# Reading a nanobody interface, one mutant at a time

The surface covered by this nanobody was largely helical, with hydrophobic side chains lying among polar and charged ones. It belonged to an anti-sigma factor antagonist from Aneurinibacillus. Every structure here, and every verdict on binding, was computed rather than measured.

Target sequence: MISKDKGDNVMINYNVDNNQIIFTFKEDINFETVRQIETKVREMAIPQQPKEIVIDLKQVRFIDSTGVGFLISWIHPLISDYQIRVINSSLPVKNILQICKLDTLVDIA

Starting nanobody (VHH): QLQLVESGGGLVQAGGSMRLSCAASRNVYDGYVGWHRQAPGKQRELVAKIYEDKTWYADSVKGRFTISRDNTKNTVYLQMNSLKVEDTAVYYCAAFDVETKKGYWGQGTQVTVSS

Predicted starting complex, target first:
Amino acid sequence: MISKDKGDNVMINYNVDNNQIIFTFKEDINFETVRQIETKVREMAIPQQPKEIVIDLKQVRFIDSTGVGFLISWIHPLISDYQIRVINSSLPVKNILQICKLDTLVDIA
Amino acid sequence: QLQLVESGGGLVQAGGSMRLSCAASRNVYDGYVGWHRQAPGKQRELVAKIYEDKTWYADSVKGRFTISRDNTKNTVYLQMNSLKVEDTAVYYCAAFDVETKKGYWGQGTQVTVSS
């Protein structure tokens, strides 16, 4: 549950620096992983500050339709209070996110 | 299906004002609507959004741009004041349909700010 604890085996964690809350996904986001990711994010207490969220997909090689569905469902309630960006997506992952129109909700770099 | 149509773009002198409209084919009032822009050779960027009654603006436009909606016309507006040459771009309206969990883009409207 502790968002700032060092759970190196967790599928997602976050760090806060001065200007950003940085979520790092540690594994692919697909039908095999989404349930465990959902459990972890439901336990997280996201800080009210800062209002910038960065989602770092550097370690994500593959996302399927279940994974994109999760990302939309998780991000959608946050967009009223936070500005959200995705960084470090590979070209194949970025293409999937754009086909699914996640780019209507967030900037994808 | 949700269709978005932008209008109101055109040529304007720096320092001037312009209002863009995004008309939706059905009610999107409870959902997310955002205005993005893409200048030549640049990545598309979100400049303003409204979700429920909350608004957000990029730092580059804060204090100059205002997003609003008209509940009776299924339309979201972007009022752009004190325009700068750097605001020149194609402006796109985007919406996210809460019921279907799908995003939609309009076709864009050109805004050109001359010095």
């Amino acid at each position: 549950m502790i968002s700032k604890d060092k759970g190196d085996n967790v599928m997602i964690n976050y760090n806060v620096d001065n200007n950003q809350i940085i979520f790092t996904f540690k594994e692919d986001i697909n039908f095999e992983t989404v349930r465990q990711i959902e459990t972890k994010v439901r336990e997280m207490a996201i800080p009210q500050q800062p209002k910038e969220i960065v989602i770092d997909l550097k370690q994500v090689r593959f996302i399927d339709s279940t994974g994109v569905g999760f990302l939309i469902s998780w991000i959608h309630p946050l967009i009223s209070d936070y500005q959200i960006r995705v960084i470090n997506s590979s070209l194949p992952v970025k293409n999937i996110l754009q086909i699914c129109k996640l780019d209507t909700l967030v900037d994808i770099a | 299906q949700l269709q978005l149509v932008e209008s109101g773009g055109g040529l304007v002198q720096a320092g001037g004002s312009m209002r863009l409209s995004c008309a939706a084919s059905r009610n999107v009032y409870d959902g997310y609507v955002g205005w993005h822009r893409q200048a030549p050779g640049k990545q598309r960027e979100l400049v303003a959004k409204i979700y429920e009654d909350k608004t957000w603006y990029a730092d580059s436009v804060k204090g100059r741009f205002t997003i609003s909606r008209d509940n009776t016309k299924n339309t979201v507006y972007l009022q752009m004041n004190s325009l700068k040459v750097e605001d020149t771009a194609v402006y796109y309206c985007a919406a996210f349909d809460v019921e279907t969990k799908k995003g939609y883009w309009g076709q864009g409207t050109q805004v050109t700010v001359s010095s």

Residues are numbered sequentially along each chain, not by an antibody scheme.

In the starting model, the binder's Tyr32 (CDR1), Phe96 and Val98 (CDR3) lay over a patch formed by the target's Ile72, His76, Ile79 and Leu105. CDR2 met the target between His76 and Gln83, while framework residues reached target Asp103, Thr104 and Asp107. Each mutant was built on, and compared with, the best design so far: the incumbent.

## 1. Tyr104Phe

Tyr104Phe was flagged as possibly neutral for predicted affinity. This CDR3 residue only grazed the target's Thr104, with or without its hydroxyl, which suggested that the group contributed little. Binder Phe96 lost contact with target His76 at no evident cost. The starting design remained the incumbent.

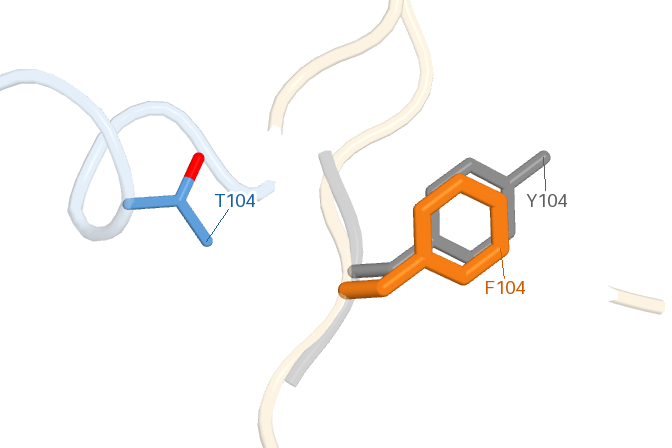
Tyr104Phe beside target Thr104, with the old side chain in gray, the new one in orange and the target in blue. In every panel, a dashed line is a polar contact in that particular model; the text counts only contacts that most of the models share.

## 2. Lys101Arg

Incorporating Lys101Arg was predicted to leave affinity about the same. The CDR3 lysine had brushed the target's Ile72 and Ser73, whereas arginine rested against Ile72 and hydrogen-bonded to Ser73. The new bond may only have replaced one to water, and the substitution was not kept.

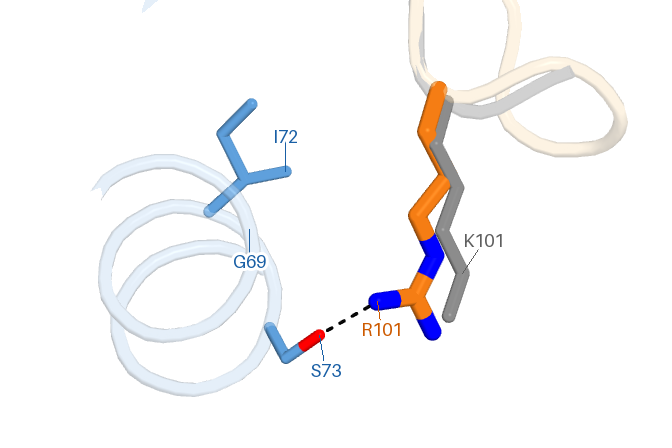
Lys101Arg with target Gly69, Ile72 and Ser73.

## 3. Gly103Ala and Tyr104His

When Gly103Ala and Tyr104His were introduced into the incumbent, predicted binding was greatly weakened. Both CDR3 residues had lightly touched target Thr104, and the glycine also target Lys101. The mutant could not be placed reliably on the target, and neither substitution could be blamed individually.

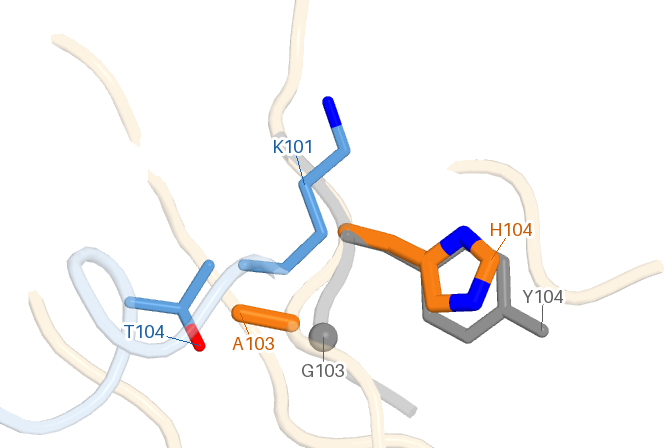
Gly103Ala and Tyr104His laid onto the incumbent's pose, near target Lys101 and Thr104.

## 4. Phe96Tyr and Gly103Met

Carrying Phe96Tyr and Gly103Met, the binder formed a far weaker modelled interaction than the incumbent. Phe96 had nestled against the target's Ile72, His76 and Leu105. A hydroxyl might have suited that mostly hydrophobic spot poorly, or methionine might have lacked room, but no dependable complex emerged to tell these apart.

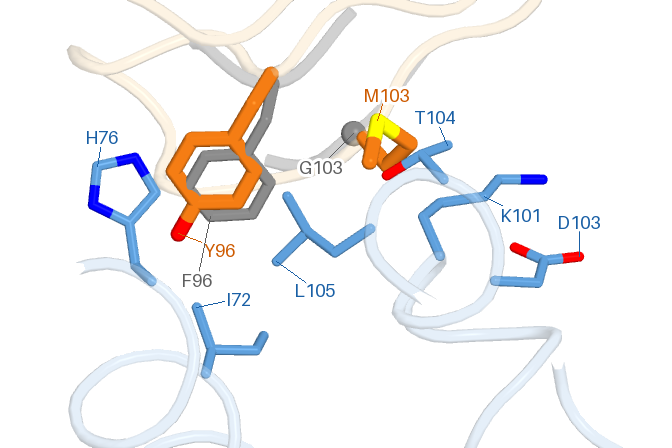
Phe96Tyr and Gly103Met overlaid on the incumbent's pose, with target Ile72, His76, Lys101 and Leu105.

## 5. Tyr32Pro

Tyr32Pro drew a flag for a possible loss of predicted affinity. Tyrosine had lain against target Ile79 and Leu105 and hydrogen-bonded to the backbone of target Thr104. Proline kept only the Ile79 contact, probably because its small ring could not span the patch.

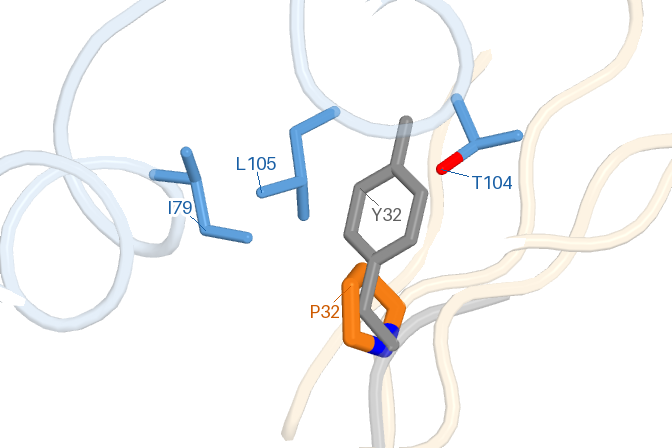
Tyr32Pro with target Ile79, Thr104 and Leu105.

## 6. Gly103Asp

Incorporating Gly103Asp was expected to reduce affinity sharply. The glycine had merely skimmed target Lys101 and Thr104, yet replacing it alone left the binder without a convincing binding mode. Glycine fits tight spaces and adopts backbone angles that other residues resist, and either property could have mattered here.

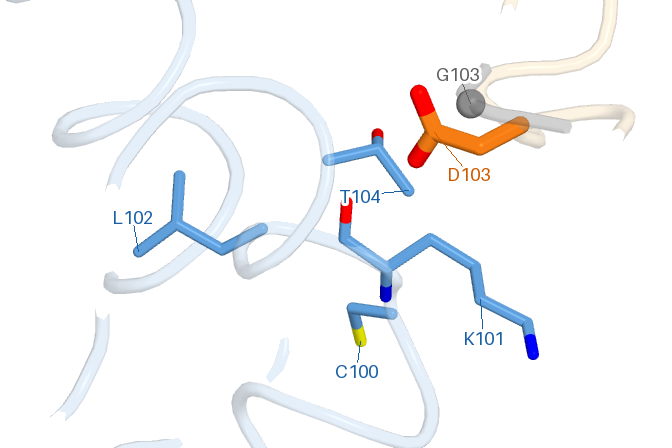
Gly103Asp with target Cys100, Lys101, Leu102 and Thr104.

## 7. Ala94Ser and Gly103Thr

When Ala94Ser and Gly103Thr entered CDR3 together, computed binding fell steeply. Ala94 had set its methyl group against target Thr104, but the mutant's placement was too uncertain for new contacts to be read. Losing the glycine was a plausible cause, although serine's share remained unknown.

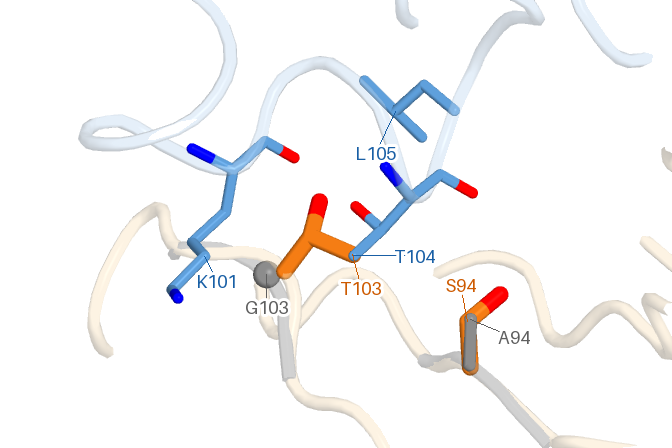
Ala94Ser and Gly103Thr superimposed on the incumbent's pose, beside target Lys101, Thr104 and Leu105.

## 8. Lys49His

With Lys49His, the binder was predicted to hold the target far more weakly than the incumbent did. This CDR2 lysine had hydrogen-bonded to target Gln83 and to the backbone of target Ile79 and Tyr82. The mutant gave no trustworthy arrangement, perhaps because histidine, shorter and mostly uncharged, could not stand in for lysine's amino group.

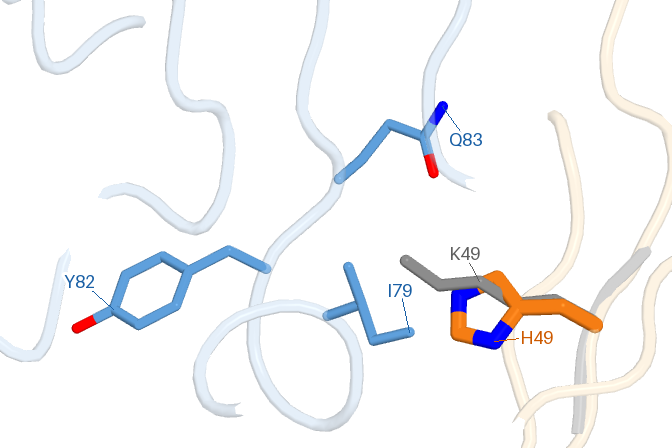
Lys49His laid onto the incumbent's pose, with target Ile79, Tyr82 and Gln83.

## 9. Val98Thr

Val98Thr was flagged as possibly making no difference to computed affinity. Valine and threonine have nearly the same shape, and both leaned on target His76. At this size, the position seemed indifferent to a hydroxyl replacing a methyl, and valine stayed.

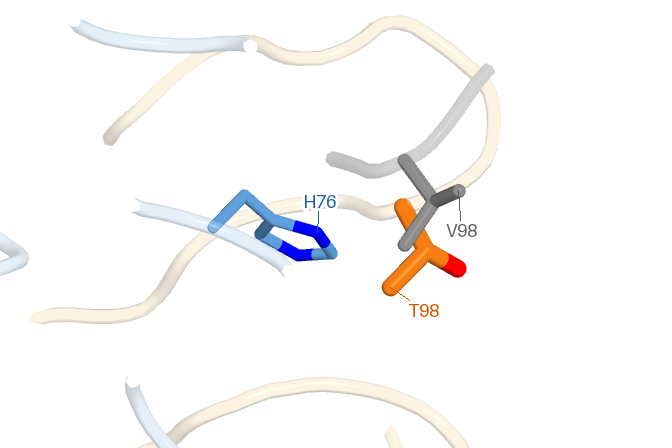
Val98Thr beside target His76.

## 10. Lys101Glu

Incorporating Lys101Glu was not expected to alter affinity appreciably. Glutamate kept a glancing contact with target Ile72 and lost the one with Ser73. Since even a charge reversal was tolerated, the binder's position 101 appeared peripheral. The incumbent stood.

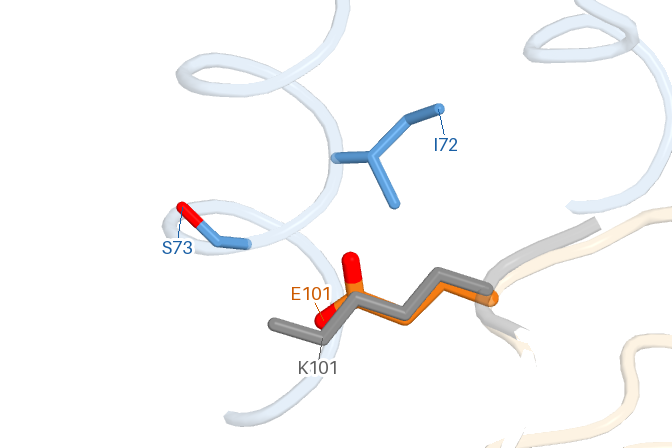
Lys101Glu with target Ile72 and Ser73.

## 11. Gly103His

When Gly103His was introduced, modelled binding became much weaker. Where glycine had sat lightly by target Lys101 and Thor104, histidine yielded no reliable complex. Its resemblance to the aspartate result pointed to space or backbone shape, more than negative charge, as the problem.

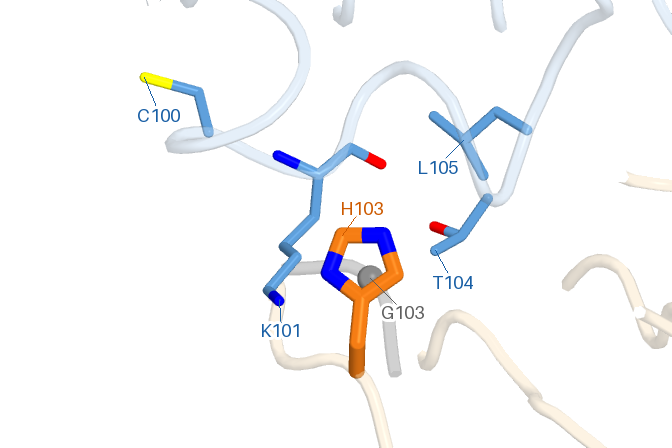
Gly103His with target Cys100, Lys101, Thor104 and Leu105.

## 12. Gly31Phe and Tyr32Phe

Carrying Gly31Phe and Tyr32Phe, the binder formed a stronger predicted interaction and became the new incumbent. Position 31 made no lasting target contact before or after. Phe32 gave up tyrosine's hydrogen bond to the target Thor104 backbone, but held on to Ile79 and Leu105 and added Ser80.

Elsewhere, binder His36 settled against target Thor104, and binder Lys101 against target Ile72 and Ser73, while binder Tyr51 and Phe96 let go of target Ile79 and His76, respectively. The interface seemed to have shifted a little, and the gain could not be assigned to either substitution alone.

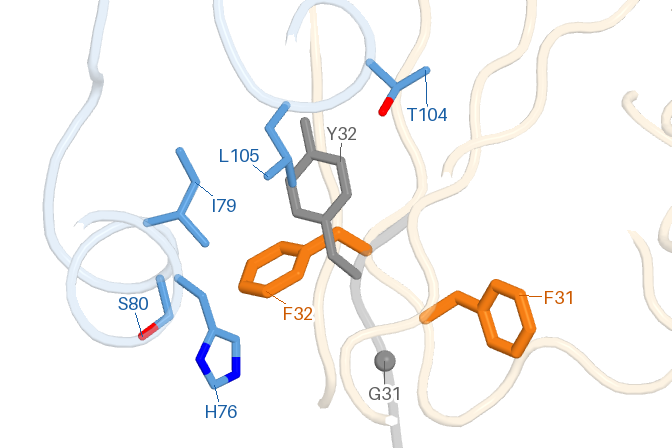
Gly31Phe and Tyr32Phe with target His76, Ile79, Ser80, Thr104 and Leu105.

## 13. Trp56Asn

Trp56Asn was flagged for a possible large gain in predicted affinity, and was carried forward. The CDR2 tryptophan had simply rested on target Gln83. Asparagine hydrogen-bonded to that residue, and both touched target Ser80 and bonded to its backbone. A compact amide apparently suited this polar stretch better than a bulky ring.

Hydrogen bonds also appeared from binder His36 to the target Thor104 backbone and from binder Tyr51 to target His76. Binder Lys49 traded its bond with target Gln83 for packing against Ile79, and binder Lys101 eased off target Ile72 and Ser73.

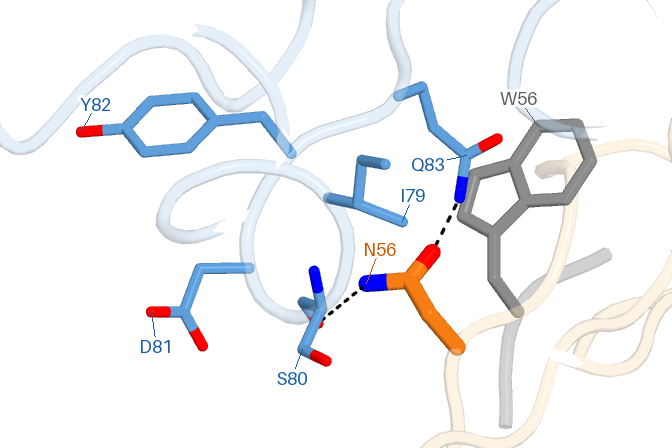
Trp56Asn beside the target stretch from Ile79 to Gln83.

## 14. Val98Phe

Incorporating Val98Phe was predicted to boost affinity greatly, and this mutant took over as incumbent. Valine had reached only target His76, while phenylalanine also reached Ile72, Ile79 and Leu105. The ring probably covered hydrophobic surface that valine and threonine were both too short to bury.

Binder Tyr51 regained target Ile79 as binder Lys49 stopped packing there, and the Tyr51 backbone bonded to target Ser80. Binder Lys101 met target Gly69.

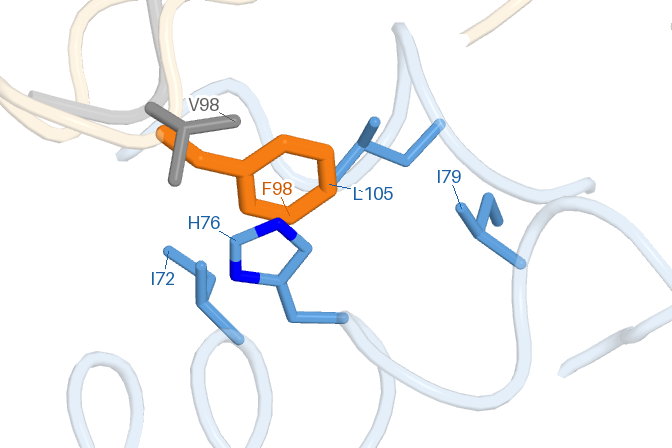
Val98Phe with target Ile72, His76, Ile79 and Leu105.

## 15. Ala94Tyr

When Ala94Tyr was introduced into the incumbent, predicted binding was severely weakened. Tyrosine kept alanine's contact with target Thr104 and even added a hydrogen bond to it. However, the salt bridge from binder Arg44 to target Asp103 vanished, as did the hydrogen bonds from binder Leu46 to target Asp107 and binder Lys49 to target Tyr82. The large ring likely wedged the surfaces apart.

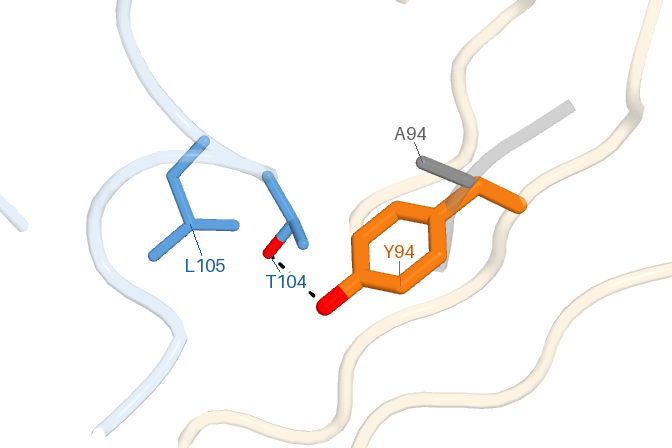
Ala94Tyr with target Thr104 and Leu105.

## 16. Asn56Arg and Gly103Val

Carrying Asn56Arg and Gly103Val, the binder had a much weaker computed interaction than the incumbent. Arginine lay along target Asp81, Tyr82 and Gln83, exchanging asparagine's hydrogen bonds for one to the Asp81 backbone. Valine pressed on target Lys101 and Thr104.

Although binder Glu52 gained a bond to target Ser80, binder His36, Leu46 and Lys49 lost theirs to target Thr104, Asp107 and Ile79, respectively. Crowding at position 103 could have been enough, so arginine's own effect stayed unresolved.

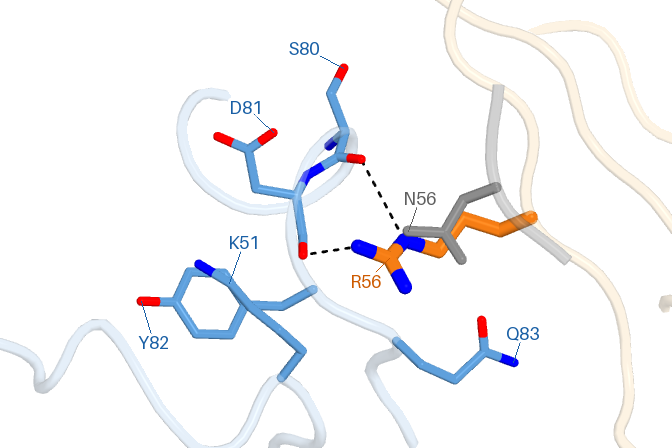
Asn56Arg with target Ser80, Asp81, Tyr82 and Gln83.

## 17. Phe96Leu and Gly103Glu

Phe96Leu with Gly103Glu was flagged for a possible large loss of modelled affinity. In the incumbent, Phe96 contacted target Ile72, Lys101 and Leu105. The mutant could not be positioned with confidence, and with the glycine also gone, it said little about whether leucine could replace the ring.

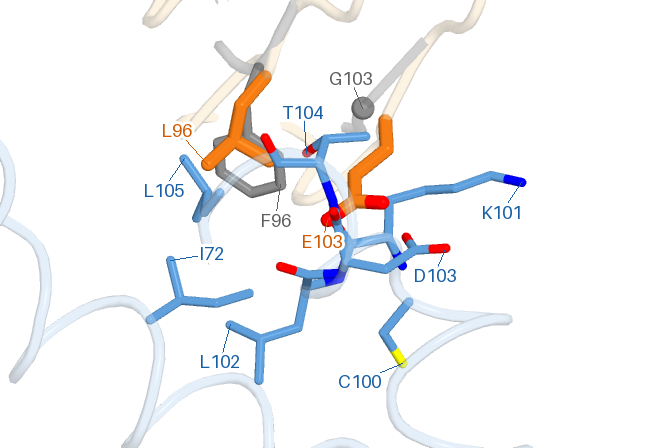
Phe96Leu and Gly103Glu overlaid on the incumbent's pose, with target Ile72 and Cys100 through Leu105.

## 18. Phe32Thr

Incorporating Phe32Thr was expected to reduce affinity. Phenylalanine had bridged target Ile79 and Leu105, but threonine reached only Leu105. Binder Lys49 moved against Ile79, while binder Tyr51 lost its bond to target Ser80 and binder Phe96 its contact with target Lys101. As with proline, a small residue seemed unable to do an aromatic ring's job.

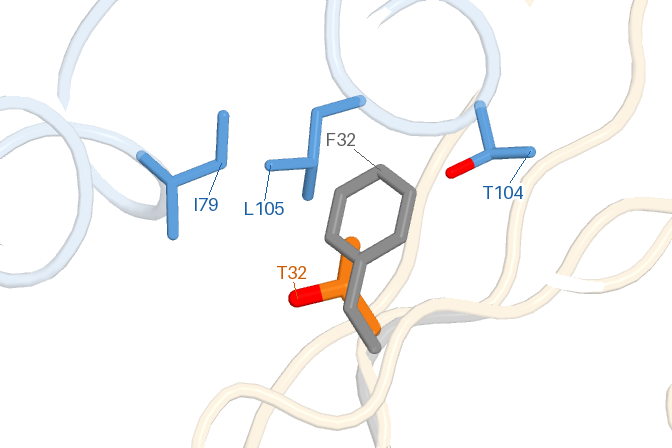
Phe32Thr with target Ile79, Thr104 and Leu105.

## 19. Gly103Tyr

When Gly103Tyr was introduced, computed binding dropped markedly. Tyrosine lay against target Lys101 but lost glycine's light touch on Thr104. Binder Ala94 and Phe96 came away from target Thor104 and Lys101, respectively, and binder Asn56 lost its bond to the target Ser80 backbone. New hydrogen bonds from binder Gln43 to target Lys94 and binder Glu52 to target Ser80 did not compensate. The added bulk had probably displaced the binder.

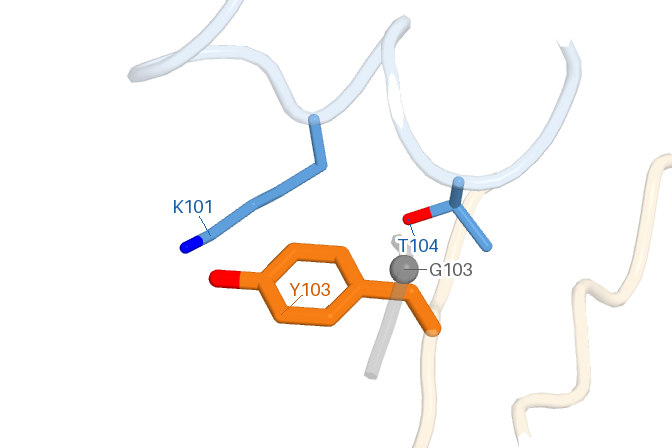
Gly103Tyr with target Lys101 and Thr104.

## The best design and what the target wants

Mutant 14 ranked best overall. It carried Gly31Phe, Tyr32Phe, Trp56Asn and Val98Phe, had a confidently modelled interface, and was predicted to bind far better than the starting design.

Final sequence: QLQLVESGGGLVQAGGSMRLSCAASRNVYDFFVGWHRQAPGKQRELVAKIYEDKTNYADSVKGRFTISRDNTKNTVYLQMNSLKVEDTAVYYCAAFDFETKKGYWGQGTQVTVSS

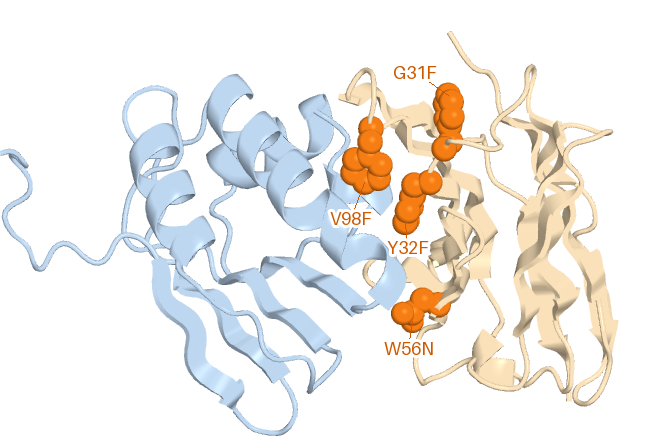
The final complex, with the target in pale blue, the binder in pale orange and the side chains that differ from the start as orange spheres.

The predictions favored aromatic cover over the target's Ile72, His76, Ile79 and Leu105, supplied by phenylalanines at binder positions 32, 96 and 98, with help from Tyr51. The evidence was clearest at 32 and 98, since Phe96 was never changed alone. Along the target's Ile79 to Gln83 stretch, they favored side chains able to hydrogen-bond to the backbone: a long lysine at binder position 49 and a compact asparagine at 56.

Near target Thor104, they favored small binder residues, Ala94 and Gly103, which probably let the framework's His36, Arg44 and Leu46 reach their partners. Binder positions 101 and 104 tolerated the single substitutions tried, without predicted gain.

The binder changes to avoid, by these predictions, were a small residue at 32, histidine at 49, a bulky ring at 94 and any replacement of Gly103. That glycine made little contact itself, yet every mutant lacking it was predicted to bind far worse.